User: What surface does this 65-residue minibinder cover on its target, an HD domain-containing protein from a Solirubrobacterales bacterium?

Target: MTHPPHHHPASLADLAAEAESLATDIALASHLHGPKHWRAVARTGAVILNHAPRAHARSVFVFAALHDTQRHNDRYDPDHGNRAAAILEARIDHGLNDVQLDRVIYALRNHSGGDGPPQHSDPTIGACWDSDRLTLDRVRIVPSEDYISTPAVRGDLQRFRAIARQISEGEDVPWIEVAEEY

Starting binder: MTDDMTPEEKAELRRRANDELGDWLLSPDGPRPGDEIPAELANAPYTPENAEALLDFIRAARRRR

Here is the predicted structure of the unmutated complex.
């Protein structure tokens, strides 16, 4: 009896642990953009996925776990999304097919600091951005519906803001528990 | 006004806005109740068009100290 191929996707919790192990020291220590924030974005994403049935759940998780890991500071760092995308492509056992990977790479590269569109019609890219942007209250920024992509979320923005705020301000939970929400 | 700026000037304005926002948020004397950044100023905090307005907002908030 032969074992399965040497190549297979990691569990979501193992993927997040790998992403965290590749994070910069600055990102790991950040009170604004650190691991608690990454988990809050993932948990917010799980809520959004209930309202975006065509979004790809694993892709949303991968986005959340990686998106701020490559920050060099909590201020002007327009390239951190590009660095996160490079780590995903080169270093992560992500388990995504080529189309899914391209979408997450696009989502990472354009999630902040660039000239990307304020919304995206792809349900997966939209859910990725929404899961992050709904947490903006933590940094005293009021999210705008112009920057929310998922129609059900945009149409009920104040409720989803409140949910994301409760997640962000609440007790942090380990990656294994976050993964169980997916 | 921002349509007269070079790409380098636009980048510097974006950098300054992000740096001042981060400094304000991380300061012990940072935002107080009532200092919420309105969505129309913050929804694209890295755009040149919003950066001047954001800097003015932060500066005004700091003057109220």
């Amino acid at each position: 009896m032969t074992h399965p191929p040497h190549h297979h996707p990691a569990s979501l919790a193992d993927l997040a642990a790998e992403a965290e192990s590749l994070a910069t020291d600055i990102a790991l220590a950040s009170h604004l953009h650190g691991p608690k924030h990454w988990r809050a974005v993932a948990r917010t994403g799980a809520v959004i996925l209930n309202h975006a049935p065509r979004a790809h759940a694993r892709s949303v998780f991968v986005f959340a776990a990686l998106h701020d890991t490559q920050r060099h500071n909590d201020r002007y760092d327009p390239d951190h999304g590009n660095r996160a995308a490079a780590i995903l492509e080169a270093r992560i056992d992500h388990g995504l097919n080529d189309v899914q990977l391209d979408r997450v790479i696009y989502a990472l590269r354009n999630h902040s600091g660039g000239d990307g569109p304020p919304q995206h019609s792809d349900p997966t890219i939209g859910a990725c951005w929404d899961s992050d942007r709904l947490t903006l209250d933590r940094v005293r920024i009021v999210p705008s519906e112009d920057y929310i992509s998922t129609p059900a979320v945009r149409g009920d923005l104040q409720r989803f803001r409140a949910i994301a705020r409760q997640i962000s301000e609440g007790e942090d939970v380990p990656w294994i528990e976050v993964a169980e929400e997916y | 006004m921002t349509d007269d700026m070079t790409p380098e000037e636009k980048a510097e304005l974006r950098r300054r806005a992000n740096d001042e926002l981060g400094d304000w948020l991380l300061s012990p004397d940072g935002p107080r109740p009532g200092d919420e950044i309105p969505a129309e100023l913050a929804n694209a905090p890295y755009t040149p068009e919003n950066a001047e307005a954001l800097l003015d907002f932060i500066r005004a908030a700091r003057r109220r100290r």

Advisor: Mostly loops. The binder's first helix lies across target L32, R75 and Y76, and the following loop runs along target R140, I141, S144 and Y147. All structures and binding effects here are computed rather than measured.

User: Taking that as the baseline, which direction does predicted binding move with D23E/L25I/A44K/Y46L?

Advisor: Downward. In the baseline, binder D23 forms a salt bridge with target R75, L25 rests against target V139 and R140, and A44 meets target Y147. The variant cannot be placed reliably, and no single substitution can be blamed.

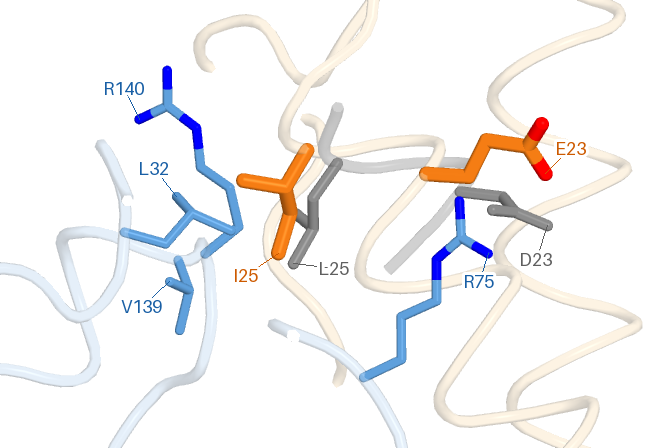
L25I and D23E near target L32, R75, V139 and R140, with old side chains gray, new ones orange and target residues blue. Dashes in these pictures mark polar contacts in a single prediction; the text counts only contacts that most of the models share.

User: Is modelled binding lower or higher after R14S/R15I?

Advisor: Lower. These helix arginines supply a hydrogen bond to the target's G113 backbone and contact with its Y76 ring, respectively. Shorter side chains may not reach, though the variant's placement is uncertain.

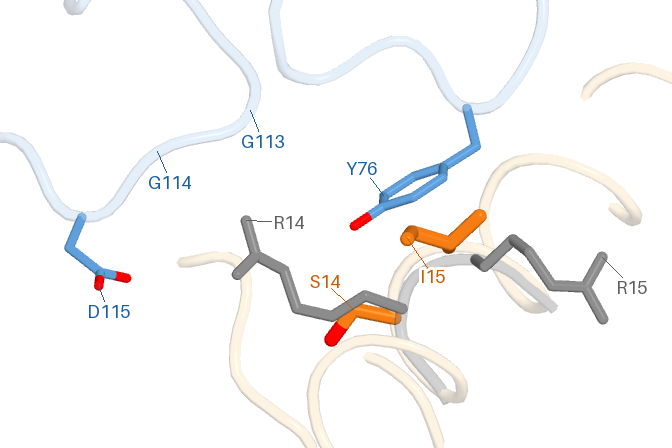
R14S/R15I laid onto the earlier pose, near target Y76, G113 and D115.

User: Is A42N a predicted upgrade or downgrade?

Advisor: A downgrade, with no dependable binding arrangement. This loop alanine sits against target I141, a hydrophobic neighbor that probably suits a larger, polar amide poorly.

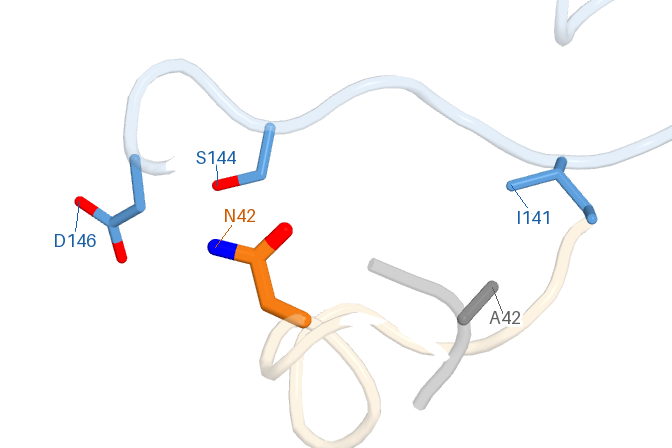
A42N laid onto the earlier pose, near target I141, S144 and D146.

User: Where is binding expected to move with A44G/P45R?

Advisor: Upward, making this the baseline. Loop residue 44 trades contact with target Y147 for a backbone hydrogen bond to target G113, perhaps through glycine's flexibility. Binder D19 also gains a hydrogen bond to target Y76's backbone. The new R45 lies near the like-charged target R133, so its contacts don't explain the gain.

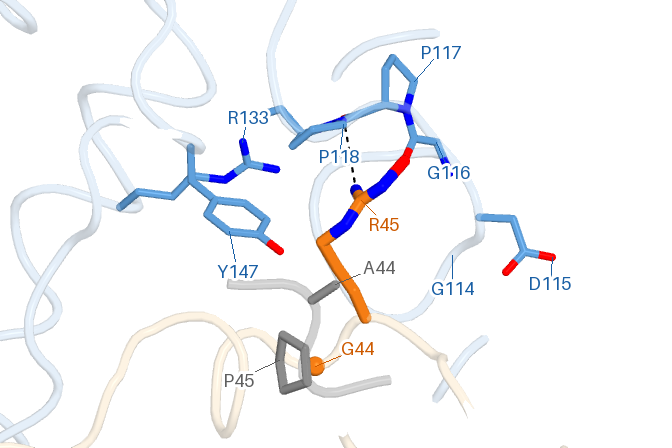
A44G/P45R near target G114, R133 and Y147, with the old binder laid onto the new pose.

User: Is predicted binding lower or higher after R15F/E40D?

Advisor: Much lower. Binder R15 leans on target Y76, while E40 has no steady partner. A rigid ring may fit worse than a flexible chain at 15, but the variant has no trustworthy pose and neither substitution is isolated.

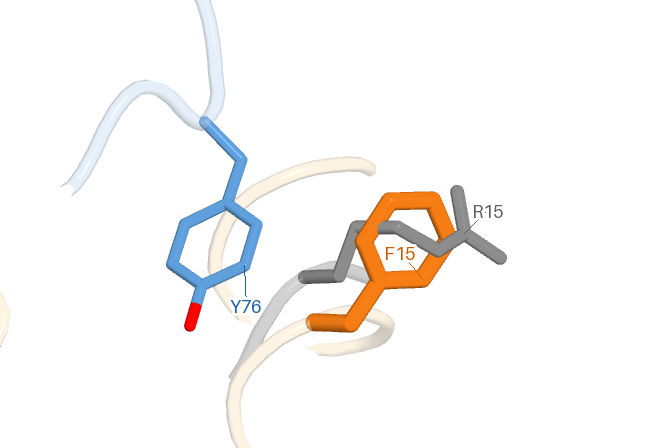
R15F beside target Y76.

User: Does D23Y compute as an upgrade or a downgrade?

Advisor: A downgrade, with uncertain placement. The helix aspartate pairs with target R75, and losing that charge attraction is the likely cost.

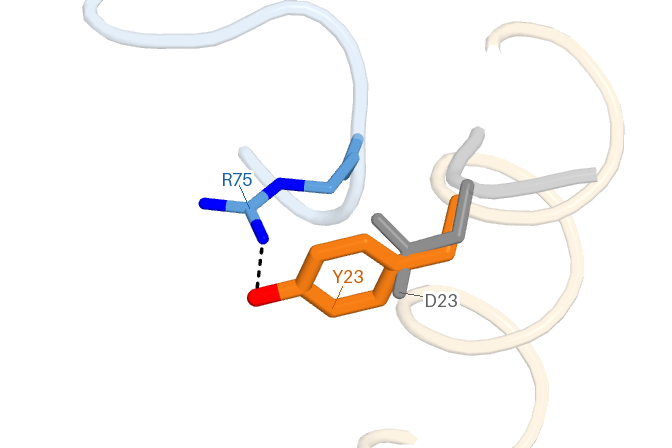
D23Y beside target R75.

User: Which way does modelled binding go with L25F?

Advisor: Sharply downward. The helix leucine nestles against target L32 and V139. Phenylalanine is also hydrophobic, so size or shape is the probable problem, though there is no reliable pose to check.

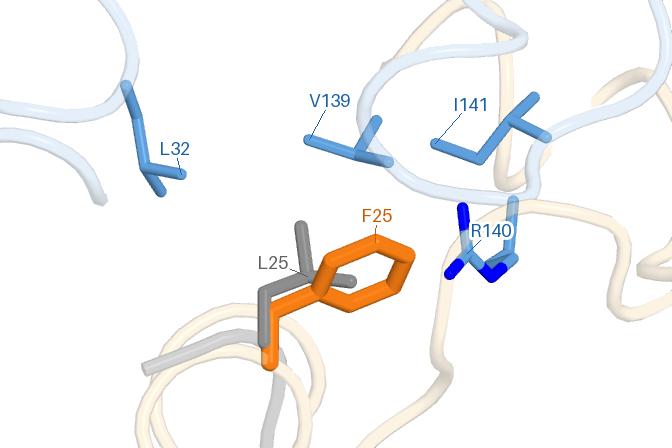
L25F laid onto the earlier pose, near target L32, V139 and R140.

User: Is expected binding lower or higher after R15K?

Advisor: Much higher, and K15 joins the baseline. Both side chains are positive and both lie against target Y76, so the contacts leave this large gain unexplained.

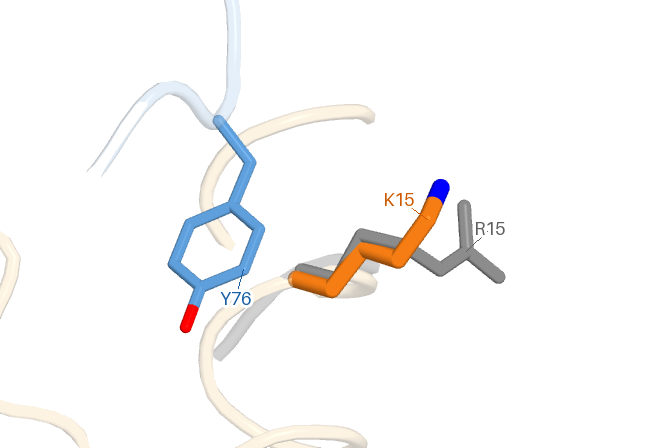
R15K beside target Y76.

User: Is G22Q/E36T/A39L a predicted upgrade or downgrade?

Advisor: A large downgrade, without a settled pose. Binder G22 grazes target D74 and R75, while loop residues E36 and A39 touch target V142 and S144, respectively. Glutamine might crowd the helix's approach, but either loop substitution could also contribute.

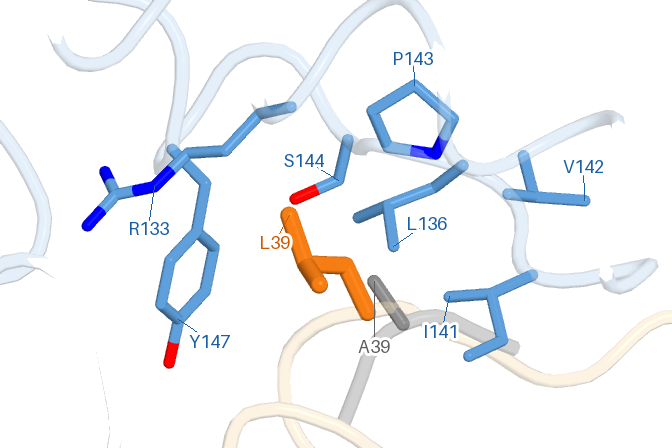
A39L among target R133, L136, I141, S144 and Y147.

User: Which direction does computed binding take with R14V/K15R/A39I/N43H?

Advisor: Upward, and all four carry forward, including the return to R15. Where A39 touches only target S144, I39 reaches target R133, L136, I141, V142, P143 and Y147, with a backbone hydrogen bond to V142. Binder H43 keeps contact with target Y147 and bonds to target G116's backbone, while V14 gives up R14's salt bridge to target D115. Filling the largely hydrophobic patch around 39 may outweigh that loss, but the credit belongs to the set.

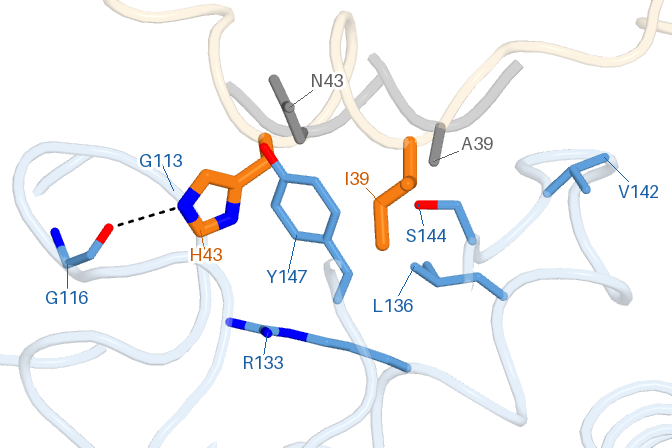
A39I and N43H near target G116, R133, L136, V142 and Y147.

User: Is predicted binding lower or higher after D35T/I39F/Y46Q?

Advisor: Higher, so this becomes the baseline. Binder F39 covers the same patch plus target S144, though without the backbone bond to V142. Residue 46 moves from target Y76 and P78 to G113, and 35 still only brushes target R140. Binder E40 switches its hydrogen bond from target S144 to Y147. The ring may fill the patch better, although its effect is not isolated.

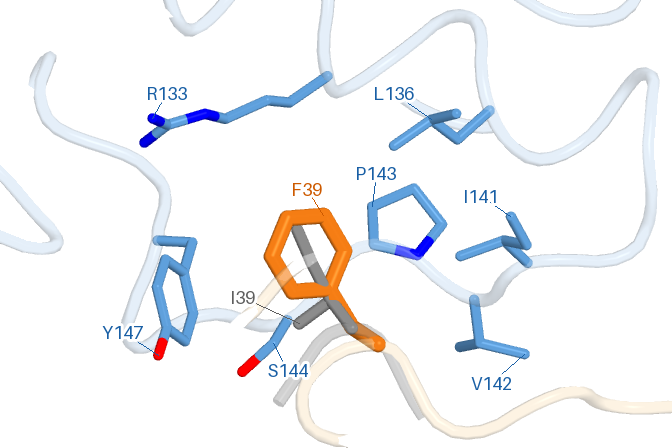
I39F among target R133, L136, I141, P143, S144 and Y147.

User: For modelled binding, is I37T/F39H an upgrade or a downgrade?

Advisor: A downgrade. Binder T37 keeps the backbone hydrogen bonds to target R140 and V142 but loses isoleucine's packing against R140 and I141. H39 also loses target I141, while gaining hydrogen bonds to the V142 and S144 backbones. Those polar contacts apparently fail to replace the hydrophobic ones.

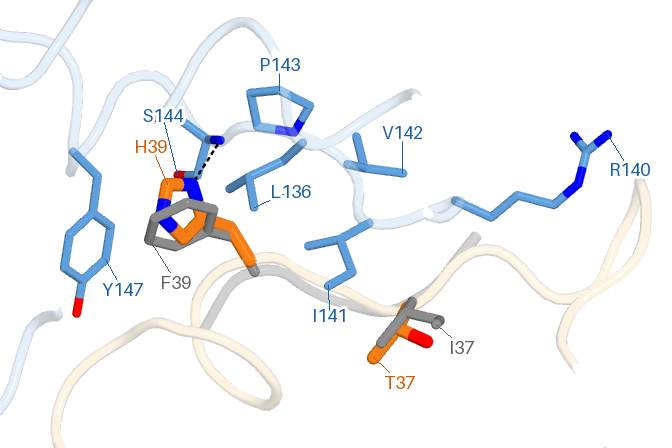
I37T/F39H near target R140, I141, V142 and S144.

User: Where does predicted binding move with D19E/L25A/T35F/R45E?

Advisor: Far downward, with no credible placement. Binder D19 bridges to target R75 and bonds to Y76's backbone, a geometry that longer glutamate may upset. Alanine at 25 would offer less to target L32 and V139. Binder T35 and R45 make only glancing contacts, but cannot be ruled out.

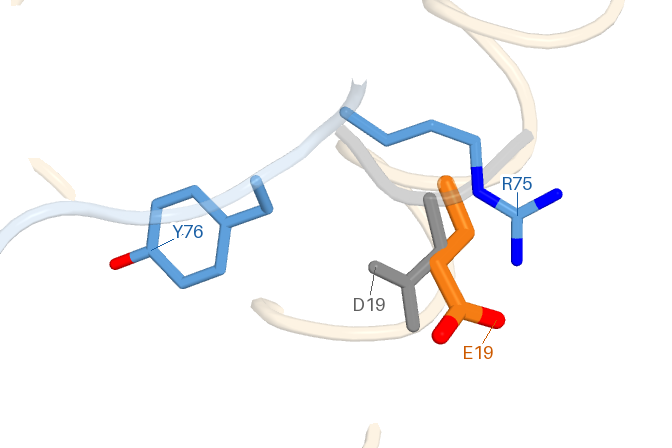
D19E beside target R75 and Y76.

User: Is computed binding lower or higher after D19E/T35F/I37P/F39S?

Advisor: Much lower, and the pose is again unresolved. Proline lacks a backbone NH, which could disrupt residue 37's pairing with target R140 and V142. Serine offers little of F39's hydrophobic surface, and D19's contacts may suffer too.

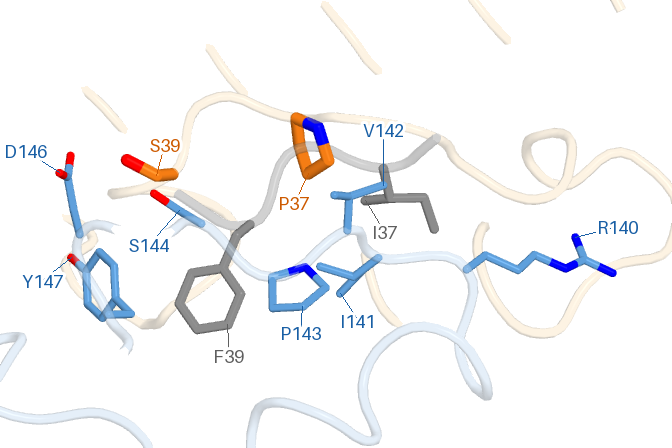
I37P and F39S near target R140, I141, V142 and Y147.

User: Is G22S/F39Y/E40I an expected upgrade or downgrade?

Advisor: A large downgrade, despite new hydrogen bonds from S22 to target D74's backbone and from Y39 to target R133. Residue 39 loses target I141, V142 and P143, and I40 loses the hydrogen bond to target Y147. Binder D23 and L25 also lose packing with target R75 and L32, respectively, suggesting a less snug helix.

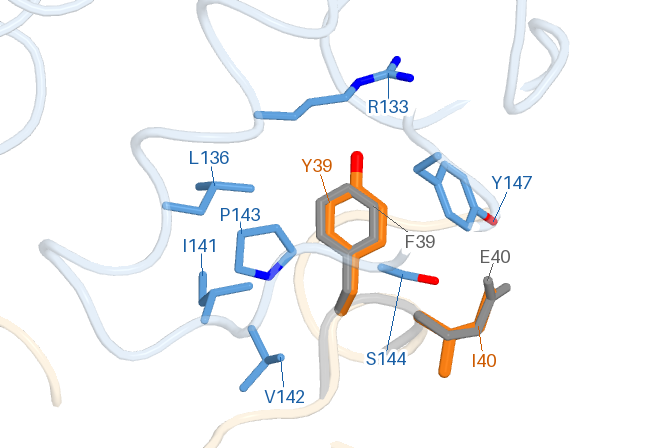
F39Y and E40I near target R133, L136, I141 and Y147.

User: Which way does modelled binding move with I37F/F39I?

Advisor: Steeply downward. Binder F37 keeps its backbone bonds but no longer lies against target R140, and I39 lacks the contact with target S144. The same helix packing is lost, along with binder E40's bond to target Y147. Since I39 appears in an earlier improvement, I37F or the combination is the likelier cause.

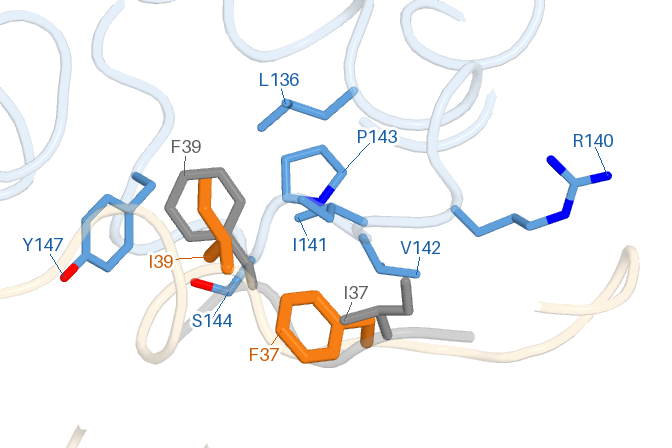
I37F/F39I near target L136, R140, I141, S144 and Y147.

User: Which design comes out best overall?

Advisor: The current baseline, which differs from the start by R14V/D35T/A39F/N43H/A44G/P45R/Y46Q. It is predicted to bind far better, with a confidently modelled interface.

Final binder: MTDDMTPEEKAELVRRANDELGDWLLSPDGPRPGTEIPFELAHGRQTPENAEALLDFIRAARRRR

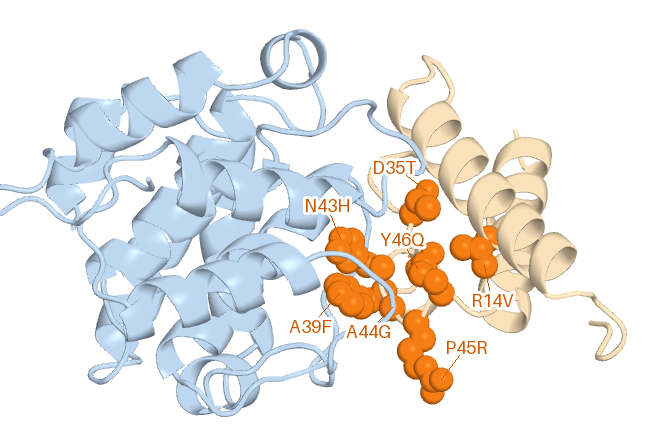
The final complex, with the target pale blue, the binder pale orange and side chains that differ from the start as orange spheres.

User: What does this target want from a binder?

Advisor: On the binder's helix, the predictions favor aspartates at 19 and 23 facing target R75, glycine at 22, and leucine at 25 against target L32 and V139, with L26 alongside. Position 15 suits a long, positive side chain on target Y76. Lysine beats arginine in the direct comparison, although the final design carries arginine.

In the binder's loop, they favor I37 pairing its backbone with target R140 and V142, a small A42 against target I141, and phenylalanine or isoleucine at 39 on the patch around target L136, I141 and Y147. E40 and H43 add contacts nearby. Position 39 never changes alone, so that preference remains an inference.

The predictions argue against phenylalanine at 25, tyrosine at 23 and asparagine at 42. Less directly, they discourage enlarging G22, replacing I37 or putting polar groups at 39, even when doing so adds hydrogen bonds.